Interviewer: The target is the phosphocarrier protein HPr: MYVRQTLLKNASGLHARPASELVARAKGFSSQVLIRNADKPDTQPVNAKSIVRLLSVGLSAGTTVEISADGPDEQEAVTQLITLIDSGFGEE

The starting antibody Fv, numbered sequentially along each chain, is: VH: QVQLVQSGAEVKKPGASVKVSCKGSGYTFTDYFIHWVRQAPGQRLEWIGEIWPGSGVAKYNQKFKGRVTLTVDISASTAYMELSSLRSEDTAVYYCAREEIFIGLDIWGQGTLVTVSS VL: DVVMTQSPLSLPVTPGEPASISCRSSQSIFEFEGYSFLNWYLQKPGQSPQLLIYGASNRFSGVPDRFSGSGSGTDFTLKISRVEAEDVGVYYCMQNEDERITFGQGTKVEIK

Backbone model:
Amino acid sequence: MYVRQTLLKNASGLHARPASELVARAKGFSSQVLIRNADKPDTQPVNAKSIVRLLSVGLSAGTTVEISADGPDEQEAVTQLITLIDSGFGEE
Amino acid sequence: QVQLVQSGAEVKKPGASVKVSCKGSGYTFTDYFIHWVRQAPGQRLEWIGEIWPGSGVAKYNQKFKGRVTLTVDISASTAYMELSSLRSEDTAVYYCAREEIFIGLDIWGQGTLVTVSS
Amino acid sequence: DVVMTQSPLSLPVTPGEPASISCRSSQSIFEFEGYSFLNWYLQKPGQSPQLLIYGASNRFSGVPDRFSGSGSGTDFTLKISRVEAEDVGVYYCMQNEDERITFGQGTKVEIK
Repeated sequence: MYVRQTLLKNASGLHARPASELVARAKGFSSQVLIRNADKPDTQPVNAKSIVRLLSVGLSAGTTVEISADGPDEQEAVTQLITLIDSGFGEE
Repeated sequence: QVQLVQSGAEVKKPGASVKVSCKGSGYTFTDYFIHWVRQAPGQRLEWIGEIWPGSGVAKYNQKFKGRVTLTVDISASTAYMELSSLRSEDTAVYYCAREEIFIGLDIWGQGTLVTVSS
Repeated sequence: DVVMTQSPLSLPVTPGEPASISCRSSQSIFEFEGYSFLNWYLQKPGQSPQLLIYGASNRFSGVPDRFSGSGSGTDFTLKISRVEAEDVGVYYCMQNEDERITFGQGTKVEIK
């Protein structure tokens, strides 16, 4: 299992379009991929490959997110998803 | 124009395999999921699976896991569905469709009739 | 799996009259800011399916405004305000909530 955290800096956080981009990228990996609001440490991670589950978390701008993956491509999965989040999804 | 063009109809004997192609044009092939859906005569649409062209990672309806293989050839902008150990119940029209998240299956291929008969 | 149940399964109509098709899911469909992951498709005779409505109520590009969708939770409806001859075919609802697509049985709309 591979785990990293990053700050959601883009103005909209993980709303519909950024969320769909994250889900699409996550679905491209064989590993299980989970996401959590790290600012709420008692919450369970959810499936990052599910648009429904992802949207239910409510990840707004300024939130620290935790990405975890478990599987054959776990390190690449987490690295690419963190890079996607850090890119800001084309937003300020 | 955005389109998906499938290979032609096939007639197969029980126990054989079939490979259906689906060529995408007019859009960036690697930006969208490709789904496969079939329709037996007089039956509802049945989802077979999906593939992400950029990585080749596929997910299958459990009903077909073990008999179906989804692949892509990025350089040809073409997705493939191979179904093995064919039975008469596999007689259907097989569709490929593009998925845009939040919209769904927005572009469909014309369908490929696969007939399995002895 | 989420089971999608349509009613009626056969709908003979007179051109110019309204039509209504119901779709019920075996479990509640998640809704985000008015968007439910529920789609409607039309398959005209001899053709592949075409998207009509996405997100329960949004008309897809090029779909005439006589088509409308509504509903939430487990109950969804497609309405055709004035049926035209070109509207004949089989209508399907579809969900894609749990990373697995399921379709309703279809509703055959035909001219009586």

Designer: Every structure and effect on binding here is computed, not measured.

Interviewer: Heavy-chain Ser55 hydrogen-bonds to target Gly28's backbone, and heavy-chain Ile101 touches target Ser20, Val23, Ala24 and Ile51. What's the predicted outcome of S55Q with I101Q?

Designer: A reduction in binding. No reliable pose emerges. Glutamine may suit that largely nonpolar patch poorly, but either substitution could be responsible.

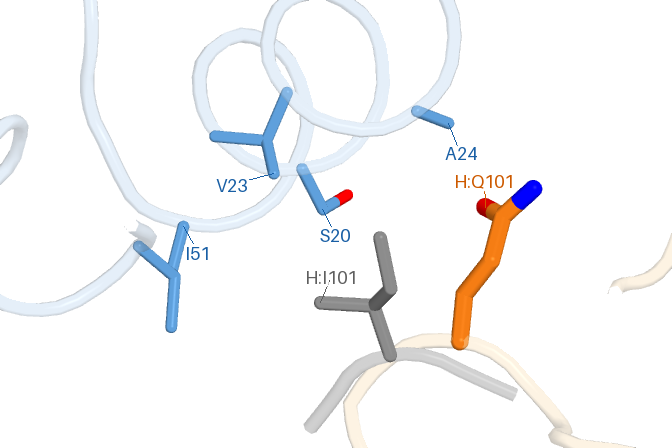
Heavy-chain I101Q, old side chain gray and new orange, with target Ser20, Val23, Ala24 and Ile51 in blue. Here and below, any dashes link polar atoms that lie close in one sampled model; only those that persist from model to model count as bonds in the text.

Interviewer: Heavy-chain Val57 touches target Gly28. Would V57L bind more weakly or strongly than the template, our best design so far?

Designer: More weakly, the prediction says. Leucine is only one carbon larger, and without a dependable pose the cause is unclear.

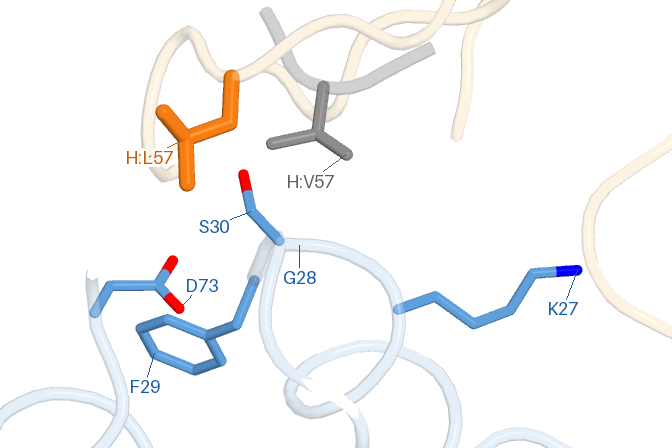
Heavy-chain V57L with target Gly28, Phe29 and Ser30.

Interviewer: Heavy-chain Phe33 rests against target Ala24 and Lys27. Would F33Y bind better or worse, paired with heavy-chain I101L at the target's Val23 patch?

Designer: Predictably placed contacts aside, the computed result is worse. The pose is uncertain; the added hydroxyl or the altered branching might fit poorly.

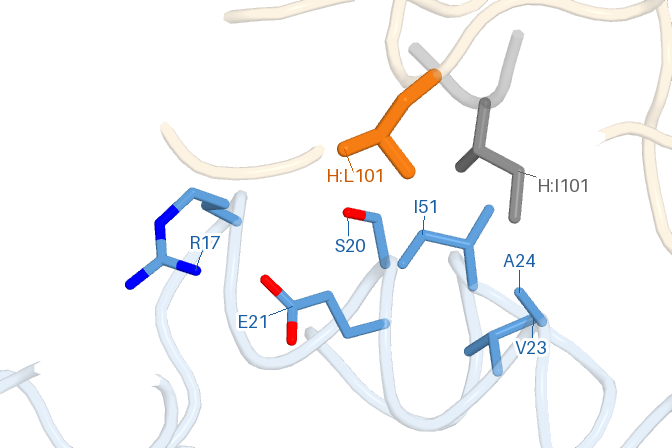
Heavy-chain I101L with target Ser20, Val23, Ala24 and Ile51.

Interviewer: Estimate whether heavy-chain V57Y, replacing the valine against target Gly28, improves, impairs or maintains binding.

Designer: It's expected to impair it. No pose is trustworthy, but both larger replacements lose ground, suggesting limited room.

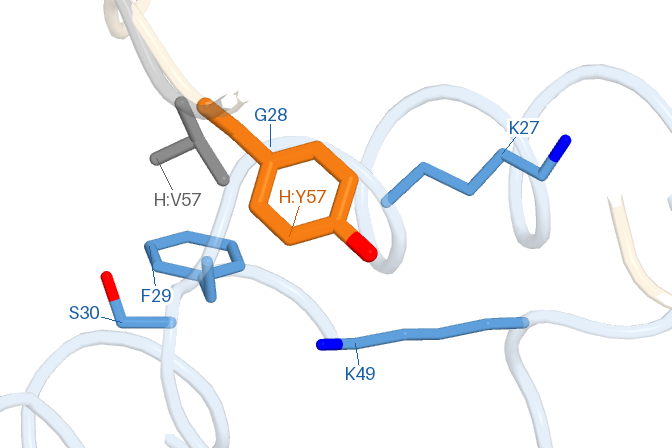
Heavy-chain V57Y with target Gly28, Phe29 and Ser30.

Interviewer: Heavy-chain F33A removes the ring on target Ala24 and Lys27, while light-chain F32Y alters one on target Leu55. What's the outcome?

Designer: A large predicted improvement, and this becomes the template. Light-chain Tyr32 keeps target Leu55 and adds packing and a hydrogen bond with target His15. Heavy-chain Ala33 makes no consistent contact, but heavy-chain Trp52 now touches target Lys27, and heavy-chain Glu99 forms a salt bridge to it. Removing the ring may let neighbors settle closer, though this step isolates neither substitution.

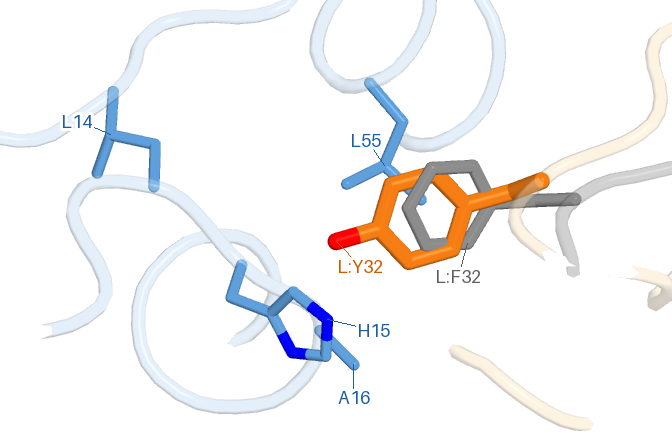
Light-chain F32Y with target His15 and Leu55.

Interviewer: Heavy-chain Trp52 covers target Ala24, Lys27 and Gly28. Would W52F bind more weakly or strongly?

Designer: Probably neither; they're modelled as roughly equal, so tryptophan stays. Phenylalanine keeps only Gly28, while light-chain Glu97 gains contact with target Val52, perhaps compensating.

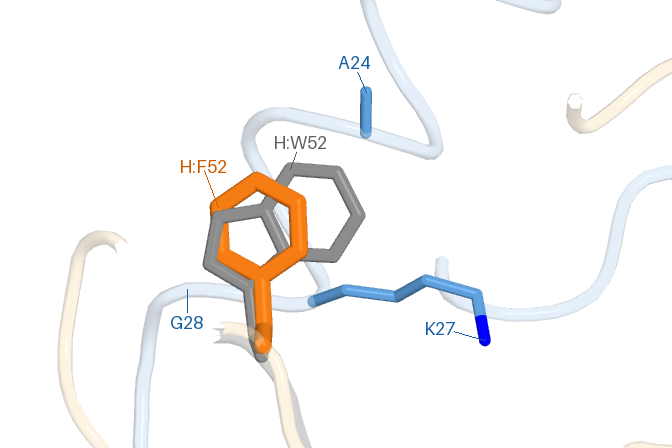
Heavy-chain W52F with target Ala24, Lys27 and Gly28.

Interviewer: Would light-chain Y32R, replacing the tyrosine on target His15 and Leu55, bind better or worse?

Designer: About the same by prediction, so the template stands. Arginine keeps Leu55 but loses His15, and light-chain Glu97 gains a backbone hydrogen bond with target Ser50. Tyrosine's hydrogen bond seems replaceable.

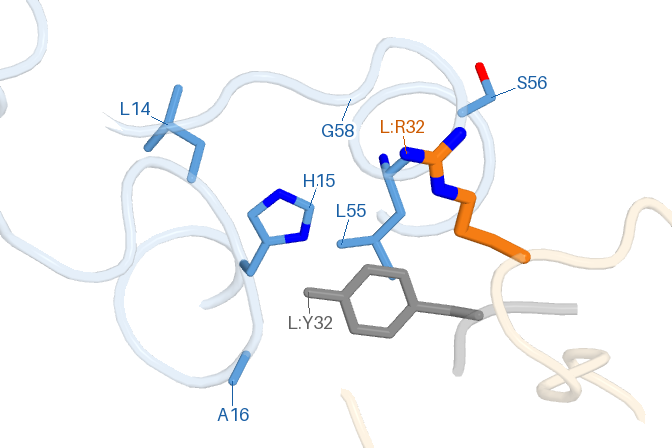
Light-chain Y32R with target His15 and Leu55.

Interviewer: Estimate the effect of heavy-chain I101N, where isoleucine meets target Ser20, Val23, Ala24 and Ile51.

Designer: It greatly impairs predicted binding, leaving no convincing pose. Burying a polar amide against mostly nonpolar side chains probably sacrifices hydrogen bonds to water with little in return.

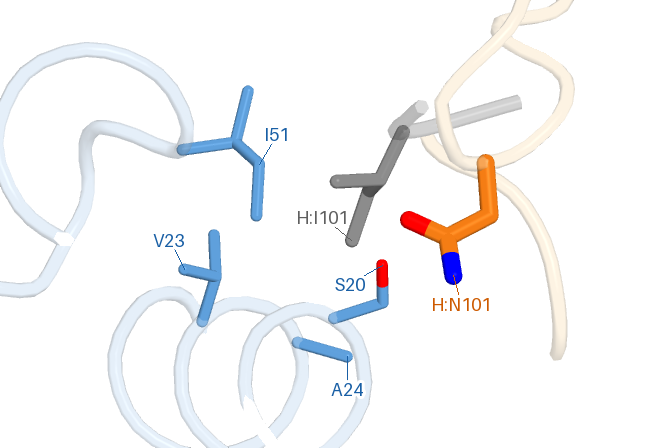
Heavy-chain I101N with target Ser20, Val23, Ala24 and Ile51.

Interviewer: Light-chain Glu99 forms a salt bridge with target Lys27 and touches target Lys49. What's the outcome of E99R?

Designer: A large reduction in computed binding. The antibody sits differently, with the arginine against target His15. The two lysines plausibly repel the reversed charge.

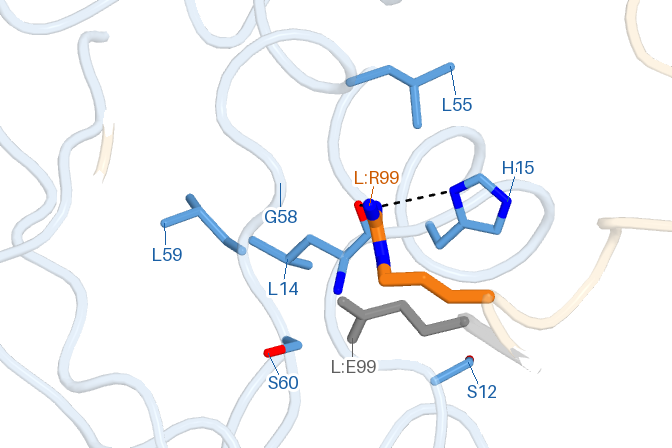
Light-chain E99R with target Leu14, His15 and Leu55.

Interviewer: Light-chain Glu97 has a salt bridge with target Arg53. Would E97V bind more weakly or strongly?

Designer: More strongly, as modelled, and it joins the template. Valine lies against target Val52 and Arg53, while heavy-chain Glu99 loses its bridge to target Lys27. Nonpolar packing apparently outweighs both lost bridges, which can be worth little when water competes.

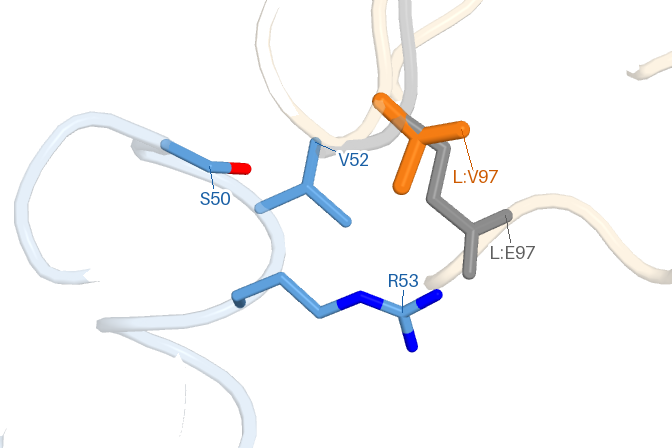
Light-chain E97V with target Ser50, Val52 and Arg53.

Interviewer: Light-chain Phe30 touches target Val52, Leu55 and Ser56. Light-chain Asp98 has a salt bridge with target Arg53 and a backbone hydrogen bond with target Ser50. Is F30M with D98Y better or worse?

Designer: Far worse in the prediction, with no credible pose. Losing the ring, losing the charge or adding tyrosine's bulk could each contribute.

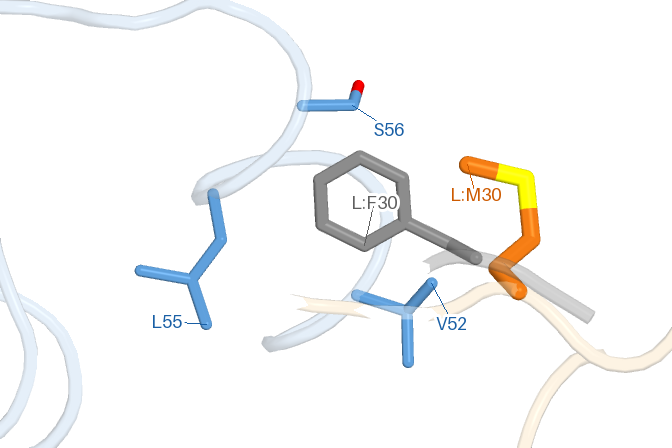
Light-chain F30M with target Val52, Leu55 and Ser56.

Interviewer: Light-chain Val97 sits against target Val52 and Arg53. Does V97Q improve, impair or maintain binding?

Designer: It's expected to impair it. Glutamine only grazes Val52, and light-chain Asp98 loses its hydrogen bond with target Ser50. Valine outranks both glutamate and glutamine, suggesting that compact nonpolar shape matters more than removing charge.

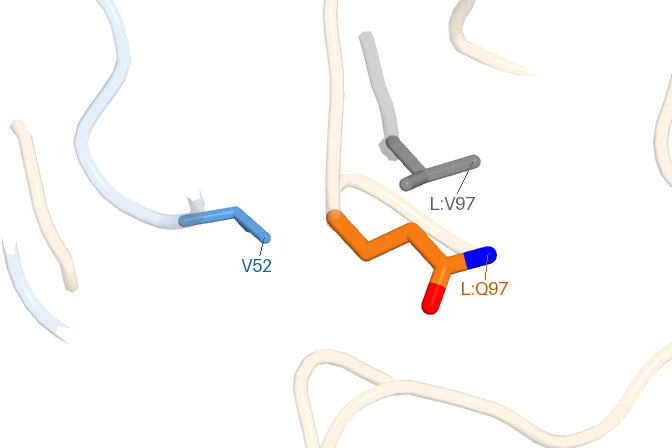
Light-chain V97Q with target Val52.

Interviewer: Light-chain Asp98 engages target Ser50 and Arg53, and light-chain Glu99 engages target Lys27, Asn47 and Lys49. What comes of D98E with E99D?

Designer: A predicted reduction. Light-chain Glu98 keeps Arg53 but loses the Ser50 bond, while light-chain Asp99 loses its salt bridge and hydrogen bond. The charges are unchanged, so reach probably matters, though the two effects can't be separated.

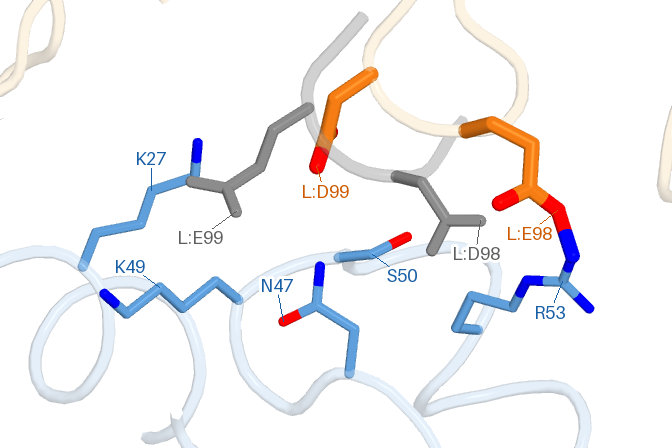
Light-chain D98E and E99D with target Lys27, Asn47, Lys49, Ser50 and Arg53.

Interviewer: Heavy-chain Ser55 bonds to target Gly28's backbone. Would S55D bind more weakly or strongly?

Designer: Far more weakly, by computation. The pose shifts, aspartate pairs with target Lys49, and heavy-chain Glu50 loses its salt bridge to target Lys27. Unlike serine's hydroxyl, a carboxylate cannot donate a hydrogen bond, which may unseat the loop.

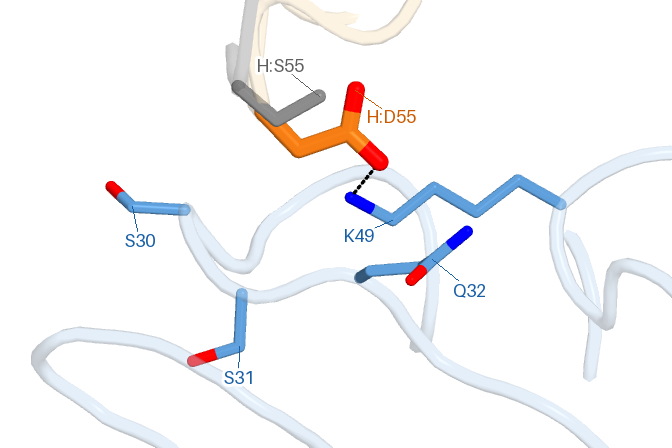
Heavy-chain S55D with target Ser31, Gln32 and Lys49.

Interviewer: Heavy-chain Phe102 contacts target Ala16 and Leu55. Would F102S bind better or worse?

Designer: It's predicted to be worse. Serine just brushes target Ser20, probably leaving the nonpolar surface uncovered.

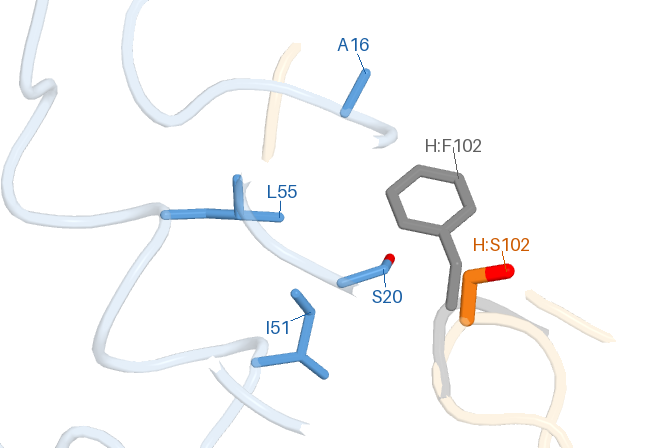
Heavy-chain F102S with target Ala16, Ser20, Ile51 and Leu55.

Interviewer: Estimate the effect of heavy-chain F102M, replacing that same ring on target Ala16 and Leu55.

Designer: It improves modelled binding and is kept. Methionine retains both contacts and adds target Ile51. Its flexible nonpolar chain may follow this surface better than a rigid ring.

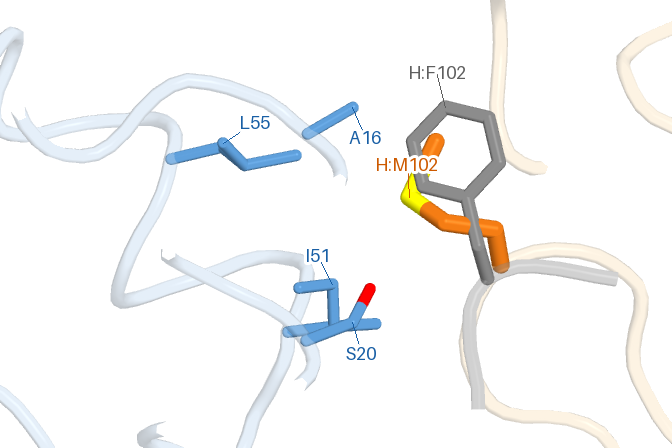
Heavy-chain F102M with target Ala16, Ser20, Ile51 and Leu55.

Interviewer: Which design is best overall?

Designer: The one carrying heavy-chain F33A and F102M with light-chain F32Y and E97V. It's predicted to bind far better than the start, with moderate confidence in its interface: VH: QVQLVQSGAEVKKPGASVKVSCKGSGYTFTDYAIHWVRQAPGQRLEWIGEIWPGSGVAKYNQKFKGRVTLTVDISASTAYMELSSLRSEDTAVYYCAREEIMIGLDIWGQGTLVTVSS VL: DVVMTQSPLSLPVTPGEPASISCRSSQSIFEYEGYSFLNWYLQKPGQSPQLLIYGASNRFSGVPDRFSGSGSGTDFTLKISRVEAEDVGVYYCMQNVDERITFGQGTKVEIK

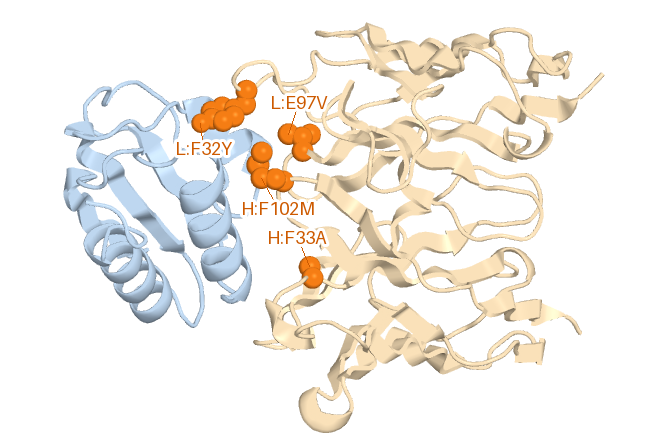
The final complex, target pale blue and binder pale orange, with substituted side chains as orange spheres.

Interviewer: What does this target want from a binder?

Designer: The predictions favor nonpolar side chains on its helices: heavy-chain Ile101 and Met102 around target Ile51, and compact light-chain Val97 on target Val52. Light-chain Phe30 and Phe37 also cover target Val52 and Leu55, though neither is varied alone.

Around that core, they favor well-placed polar partners: heavy-chain Ser55 for target Gly28's backbone, heavy-chain Glu50 and light-chain Glu99 for target Lys27, and light-chain Asp98 for target Arg53. Heavy-chain Ala33 and light-chain Tyr32 are favored as a pair, while heavy-chain 52 tolerates phenylalanine and light-chain 32 tolerates arginine.

They disfavor polar replacements at heavy-chain 101 or 102 and light-chain 97, extra bulk at heavy-chain 57, aspartate at heavy-chain 55, positive charge at light-chain 99, and swapping the acids at light-chain 98 and 99.